The target was an RNase III domain-containing protein from Heimdallarchaeum, possibly a single domain of it.

Target sequence: MDNSFLNKKKLNEIINNKQLAKFGDSVVNFVYSYALFKAYNILVGIKVSDYCLSEACKGSPLRDYVGTRKKKGELGDAVEAFIGYIVIQNESKLLEIVSNMVQFFKLTKIALKQPEEAICIKAFSFLIDKLFNEL

Starting antibody Fv, numbered sequentially along VH and along VL: VH: EVQLVQSGAEVKKPGASVKVSCKASGFTITSYGIHWVRQRPGQGLEWIGWIKPFADVEMFDPKFQGKARITVDASISTAYLELSRLRSDDTAVYYCSRTLLDYWGQGTLVTVSS VL: AVVMTQTPLSLPVTLGQPASISCKSSQSSVEEGVKIKVNWFQQRPGQSPKRLIYLTSKRSSGVPDRFSGSGSGTDFTLKISRVEAEDLGVYYCWQDLGFIYTFGQGTKLEIK

Folding the sequences together gives this model.
Amino acid sequence: MDNSFLNKKKLNEIINNKQLAKFGDSVVNFVYSYALFKAYNILVGIKVSDYCLSEACKGSPLRDYVGTRKKKGELGDAVEAFIGYIVIQNESKLLEIVSNMVQFFKLTKIALKQPEEAICIKAFSFLIDKLFNEL
Amino acid sequence: EVQLVQSGAEVKKPGASVKVSCKASGFTITSYGIHWVRQRPGQGLEWIGWIKPFADVEMFDPKFQGKARITVDASISTAYLELSRLRSDDTAVYYCSRTLLDYWGQGTLVTVSS
Amino acid sequence: AVVMTQTPLSLPVTLGQPASISCKSSQSSVEEGVKIKVNWFQQRPGQSPKRLIYLTSKRSSGVPDRFSGSGSGTDFTLKISRVEAEDLGVYYCWQDLGFIYTFGQGTKLEIK
Repeated sequence: MDNSFLNKKKLNEIINNKQLAKFGDSVVNFVYSYALFKAYNILVGIKVSDYCLSEACKGSPLRDYVGTRKKKGELGDAVEAFIGYIVIQNESKLLEIVSNMVQFFKLTKIALKQPEEAICIKAFSFLIDKLFNEL
Repeated sequence: EVQLVQSGAEVKKPGASVKVSCKASGFTITSYGIHWVRQRPGQGLEWIGWIKPFADVEMFDPKFQGKARITVDASISTAYLELSRLRSDDTAVYYCSRTLLDYWGQGTLVTVSS
Repeated sequence: AVVMTQTPLSLPVTLGQPASISCKSSQSSVEEGVKIKVNWFQQRPGQSPKRLIYLTSKRSSGVPDRFSGSGSGTDFTLKISRVEAEDLGVYYCWQDLGFIYTFGQGTKLEIK
């Protein structure tokens, strides 16, 4: 049903929406922070970097919908807008996204010794794959 | 048009290695990643593993861990499956498919015999 | 690891009649709040697999509406409302947990 709604042009318009990106910024920070707590009992407030989100976008199908010649900040914004849009369309997805990220942490055996940026990039790349496949 | 085109049939002796290629067109290979699946003669499909190269994530079924390696050369839009220490029961058709599993390569027969 | 068990392994059918294939997972979830989703594949003789159903119940593009998927928890079903000659072949379920994947053993759909 909603997949007939998200053609390439429509998805491009959504992920280039700056207001959705600003909302999505809060969503991604919450999801990542809460998933760390649930998976590892690490209680922190994380500001997910533009670099993390940009790299995750490049390694995901979402990259093909952003357009060419986009800068790091614009790729990160696209991820935020995408995730923000999905949560707005279905608020139950917020906690489902947290659970998916916890699954990623547990199944990939991410050790606390890996650089934090590498963990972040992998987690969001996985999440984008899951959400894109559900369109 | 999305396509995955695999390299031709291989004949190998036990103990050797093989490297099968899967050339992608119509999509960005590093954005989707690639699954590898095998089918032994007269048997069902077996998942080998998967790679998402930009995120440096690869996962394997436990029975292929340490035996299979998946790599991607993004410059030529090609994924590879390498199997080491081949045995006769590694004789199979090997398929690649992109992450969504919506498009599959044509398969590559690898025959392992002495 | 999650094991996907298909029943039956061989399904003799009469053309024009319905067919139903079952797929059962050994676990309902590997992580709290994550549900197993199932894909269904068709493999005709001598061909590569073709995806029919994804996310348990969504038909892939170009798949006839006589194919439907359903299920939840550990139990999943592929139904063909009216079997046609072109439907003969082997059907596989496939669990989708994001990073770890498993095929069922396959169900051969053949003329009675």

All structures and binding outcomes described here came from computation, and none was measured.

Round 1 tested VL E32->D, at a CDR-L1 glutamate that only grazed target S99. The swap was predicted to weaken binding. The variant could not be placed on the target with confidence, so no contacts were available to explain the loss.

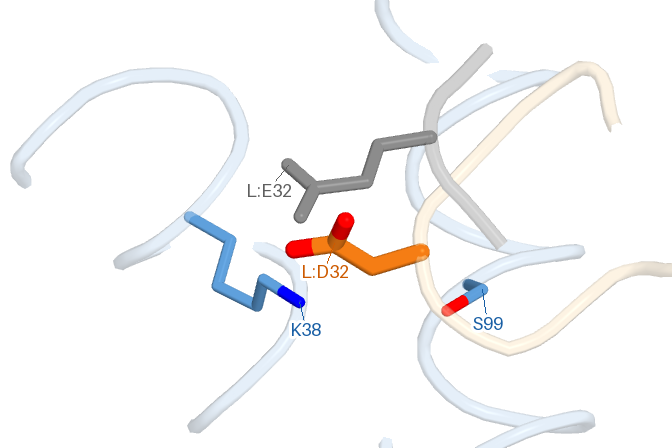
VL E32->D beside target K38 and S99, with the old side chain in gray, the new one in orange and target residues in blue. These views use one predicted model apiece and draw its polar contacts as dashes; some don't hold up in repeat predictions, and the text doesn't count them.

In round 2, VH T30->Q replaced a CDR-H1 threonine that lightly brushed target K58 and G59. This variant was predicted to bind more weakly. Its modelled position was also unreliable, leaving the cause open.

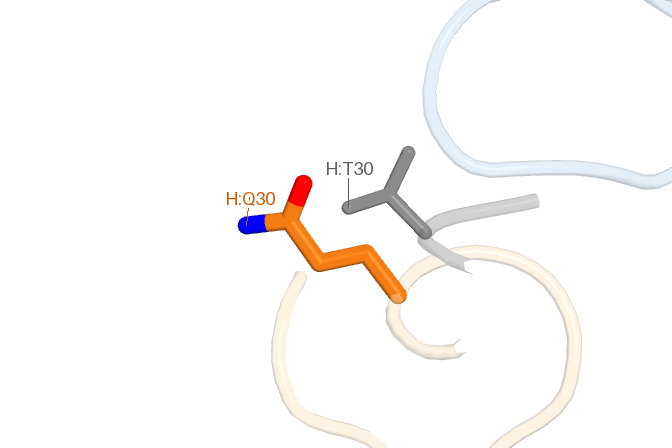
VH T30->Q, with no target residue near enough to be drawn.

Round 3 made VL K37->Y in CDR-L1, where the lysine had no consistent contact with the target. The change was predicted to be deleterious. Again no trustworthy complex emerged, and the starting design remained the parent sequence.

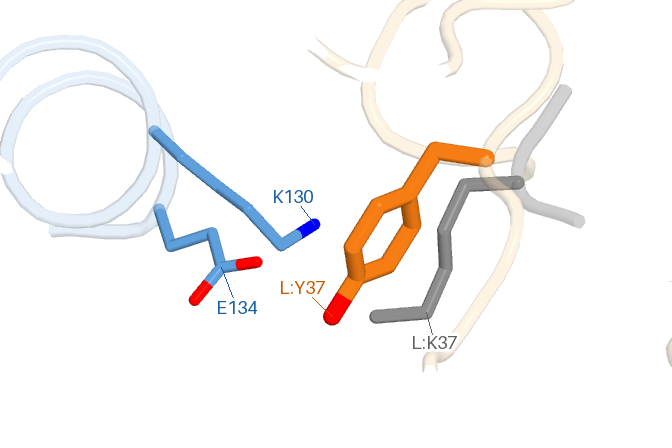
VL K37->Y with target K130 and E134.

Round 4 tested VH S31->R in CDR-H1. The serine lay against target S60 and hydrogen-bonded to its backbone. The variant was predicted to bind much more tightly and became the parent sequence. The arginine formed a salt bridge with target D64, hydrogen-bonded to the backbone of target K58, and ran along target G59, S60 and R63. Further contacts appeared at target K122, S125 and N133. A long, positive side chain reaching the acidic D64 probably outweighed both the nearby like charge of R63 and the loss of VH T28's hydrogen bond to D64.

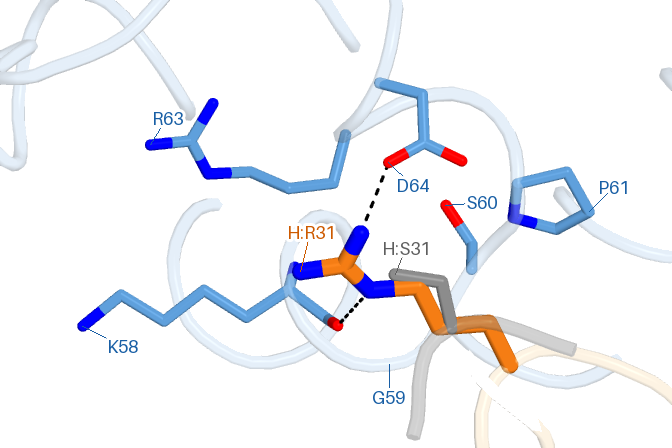
VH S31->R with target K58, G59, S60, P61, R63 and D64.

The swap in round 5 was VH T99->K, at a CDR-H3 threonine resting against target N133. It was predicted to weaken binding. The lysine still touched N133 but found no salt bridge. VL K58 gained a hydrogen bond to target S4, while CDR-H2 lost packing against target I121, K122 and F126. The longer side chain may have fitted poorly and shifted the antibody.

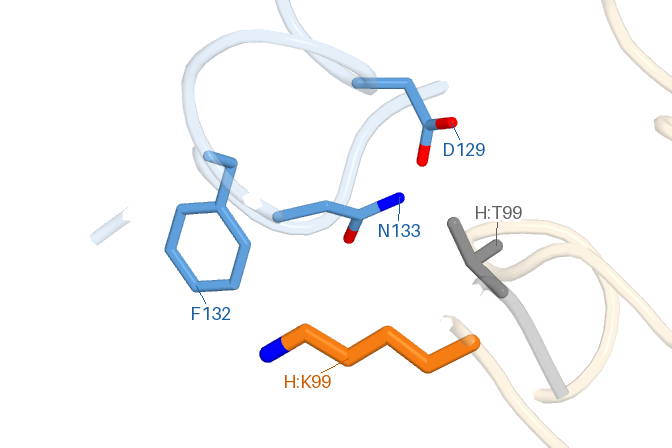
VH T99->K with target D129, F132 and N133.

Round 6 introduced VH G33->F in CDR-H1, where the glycine made only marginal contact with target D129. This was predicted to be beneficial and was carried into the parent sequence. The new ring packed against target F126 and D129, probably filling space that glycine had left empty. VH A55 gained a backbone hydrogen bond to target K122 and contact with target F126, and VL K37 paired with target E134. In exchange, VH D56 lost its salt bridge to target K122, and VH V57 left target F104.

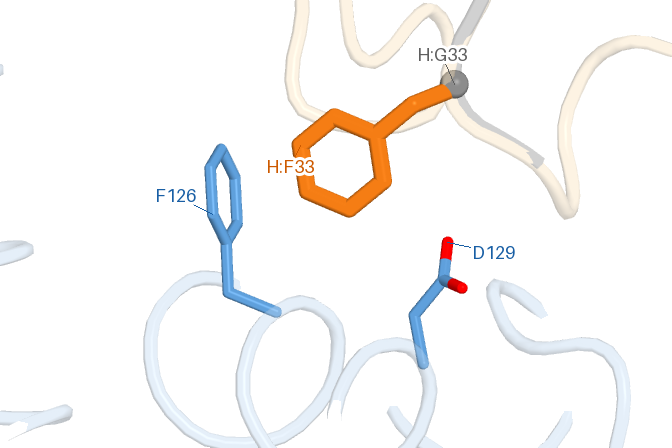
VH G33->F with target F126 and D129.

In round 7, VL E31->I changed a CDR-L1 glutamate that touched target Q103 and formed a salt bridge with target K106. The variant was predicted to bind more weakly. Isoleucine contacted target S99 and Q103 but could not pair with K106, and VL K37 lost its salt bridges to target E96 and E134. Nonpolar packing seemed a poor substitute for these charge pairs.

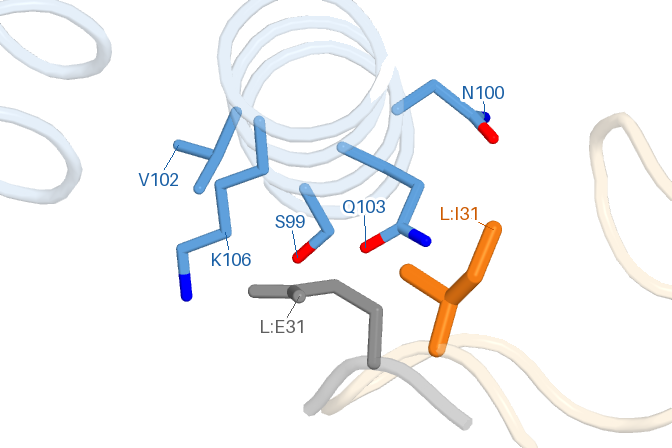
VL E31->I with target S99, N100, V102, Q103 and K106.

Round 8 tried VL L97->I in CDR-L3, where the leucine hydrogen-bonded through its backbone to target Q103. The swap was predicted to be deleterious. Isoleucine kept that bond, so the contacts did not account for the result.

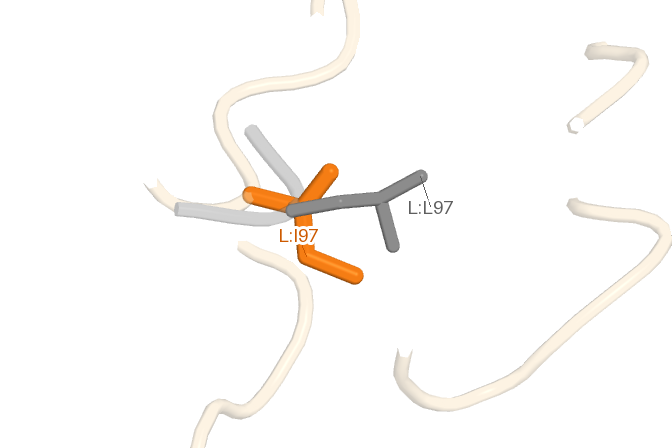
VL L97->I, with no target residue near enough to be drawn.

Round 9 returned to the threonine beside target N133 with VH T99->F. Binding was predicted to weaken. Phenylalanine touched only N133, as threonine had, although VH F54 picked up contact with target E55. As with lysine, the added bulk found no new partner, which suggested limited room here.

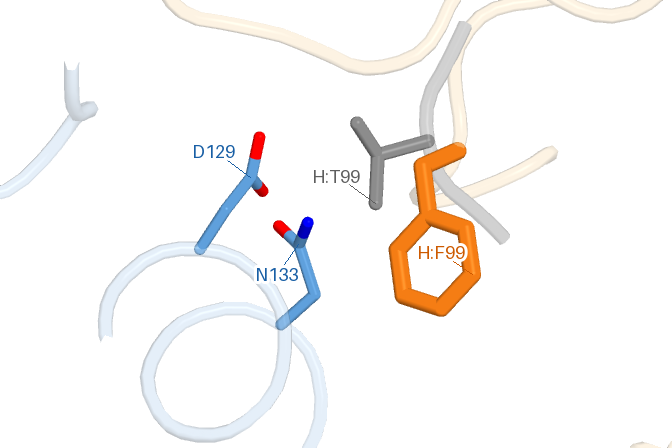
VH T99->F with target D129 and N133.

In round 10, VH F33->S exchanged the ring lying against target F126 and D129 for a small polar group. The variant was predicted to bind more weakly. Serine scarcely reached D129, VH A55 lost its contacts with target K122 and F126, and VL I100 came away from target L107. This largely undid round 6 and supported the idea that a large side chain was needed to fill the space.

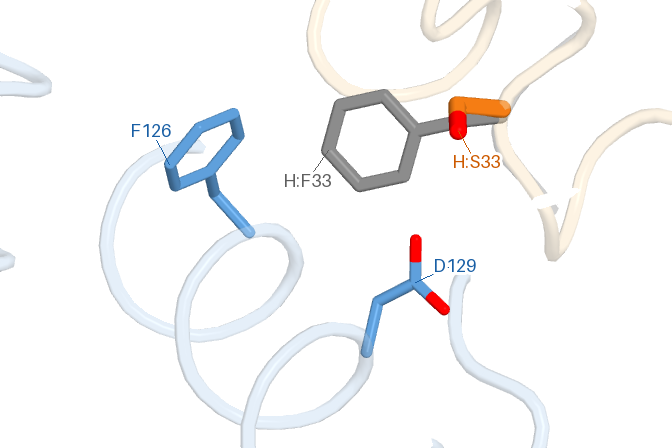
VH F33->S with target F126 and D129.

Round 11 tested VL F99->N, at a CDR-L3 phenylalanine nestled among target Q103, L107, F126 and K130. The change was predicted to be deleterious. Asparagine hydrogen-bonded to Q103 and K130 but gave up the nonpolar contacts. A few VH contacts formed elsewhere, yet VH W50 and VH K52 both left target F126, and VH A55 lost its bond to target K122. Covering the greasy L107 and F126 surface was probably worth more than the new hydrogen bonds.

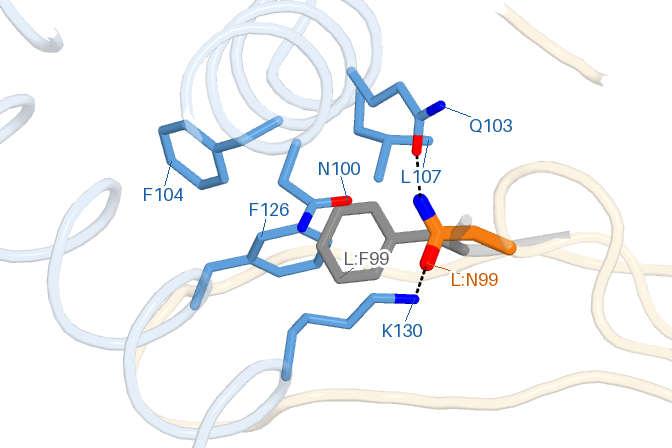
VL F99->N with target N100, Q103, F104, L107, F126 and K130.

Round 12 made VH R31->W, replacing the arginine that paired with target D64 and bonded to the backbone of target K58. This variant was predicted to bind far more weakly. Tryptophan kept the backbone bond and lay across target G59, S60, P61, R63 and D64, but it could not form the salt bridge. The bridge between VH K52 and target D129 also disappeared. Broad contact apparently could not stand in for positive charge.

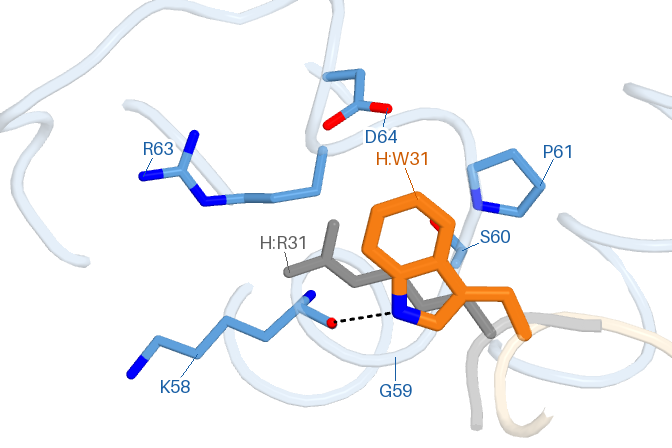
VH R31->W with target K58, G59, S60, P61, R63 and D64.

Round 13 replaced the same D64-paired arginine through VH R31->K. The swap was predicted to be neutral, and the parent sequence kept arginine. Lysine preserved the salt bridge and touched target G59, S60 and P61, without the bond to the target K58 backbone. Read alongside tryptophan, this pointed to the charge pair as the more important interaction.

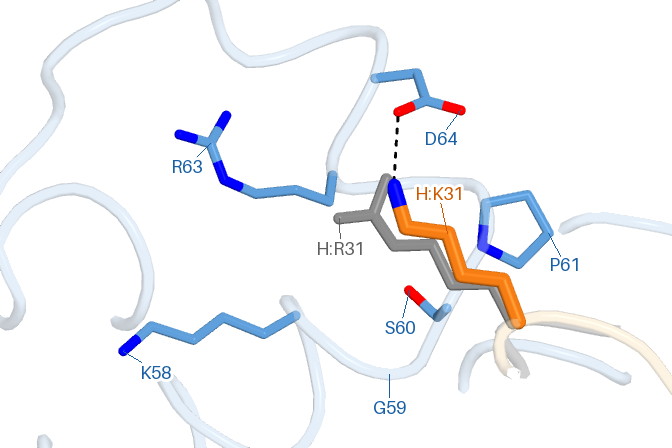
VH R31->K with target K58, G59, S60, P61, R63 and D64.

In round 14, VL K58->L altered a CDR-L2 lysine that hydrogen-bonded to the backbones of target E134 and L135 and leaned on L135. It was predicted to weaken binding. Leucine made no lasting contact with the target, probably because it had neither the reach nor the hydrogen-bond donor to hold the end of the target chain.

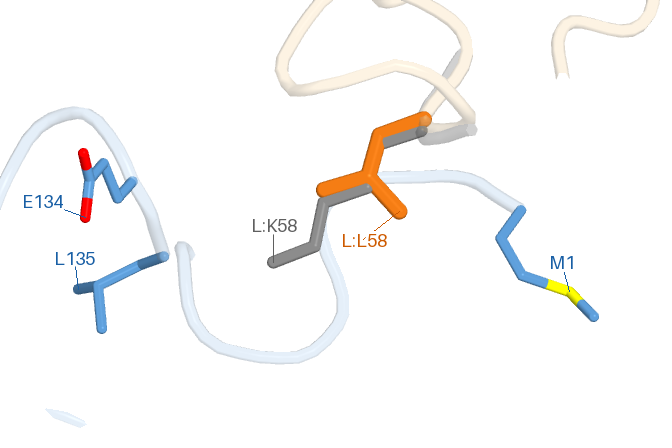
VL K58->L with target M1, E134 and L135.

Round 15 tested VH T99->S, again at the threonine against target N133. The variant was predicted to bind more tightly and became the parent sequence. Serine kept the contact and added a hydrogen bond to N133. Dropping the methyl group may have let the hydroxyl turn toward its partner, consistent with a tight site that had disfavored lysine and phenylalanine.

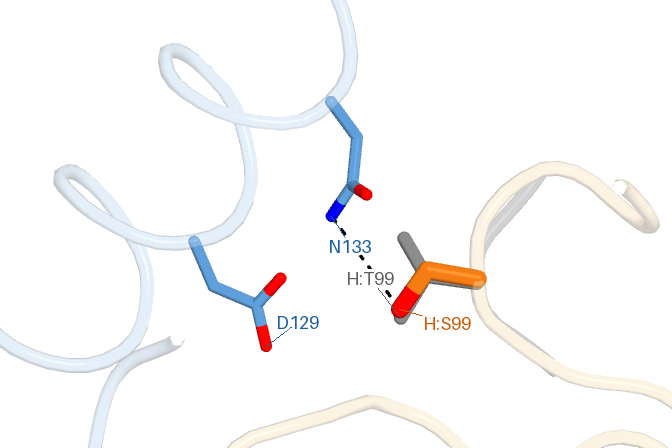
VH T99->S with target D129 and N133.

Round 16 made VH T30->P, where the threonine just skimmed target G59. The change was predicted to be neutral and was not kept. Proline made the same faint contact, and a new hydrogen bond between VH K52 and target S125 brought no evident gain.

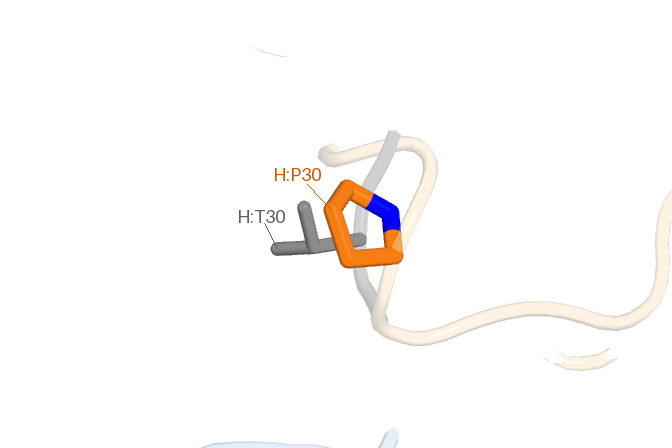
VH T30->P, with no target residue near enough to be drawn.

The best design combined VH S31->R + G33->F + T99->S with an unchanged VL. Its interface was modelled with confidence, and it was predicted to bind much more tightly than the starting design.

Final sequence: VH: EVQLVQSGAEVKKPGASVKVSCKASGFTITRYFIHWVRQRPGQGLEWIGWIKPFADVEMFDPKFQGKARITVDASISTAYLELSRLRSDDTAVYYCSRSLLDYWGQGTLVTVSS VL: AVVMTQTPLSLPVTLGQPASISCKSSQSSVEEGVKIKVNWFQQRPGQSPKRLIYLTSKRSSGVPDRFSGSGSGTDFTLKISRVEAEDLGVYYCWQDLGFIYTFGQGTKLEIK

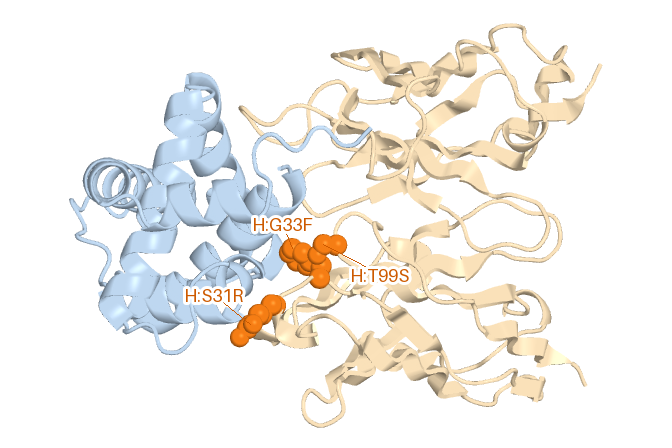
The whole final complex, with the target in pale blue, the binder in pale orange and the side chains that differ from the start as orange spheres.

Overall, the predictions favored an aromatic center surrounded by matched charges. Target F126 and L107 formed the nonpolar patch, best served by phenylalanine at VH 33 against F126 and at VL 99 against both. VH W50, VH V57, VH M59 and VL I100 also covered it, though they were not varied. Around that patch, the predictions favored arginine or lysine at VH 31 for target D64, glutamate at VL 31 for target K106, and lysine at VL 58 for the backbone near target E134. Target N133 was best met by a small hydrogen-bonding serine at VH 99. The final model also paired VH K52 with target D129 and VL D96 with target K130, neither tested directly, and VL K37 with target E96 and E134.

The predictions argued against trading these charged residues for nonpolar ones, putting small polar residues in place of the two phenylalanines, or adding bulk at VH 99. Even the conservative VL E32->D and VL L97->I, along with VH T30->Q, were predicted to weaken binding, so a residue with little side-chain contact was not necessarily free to change.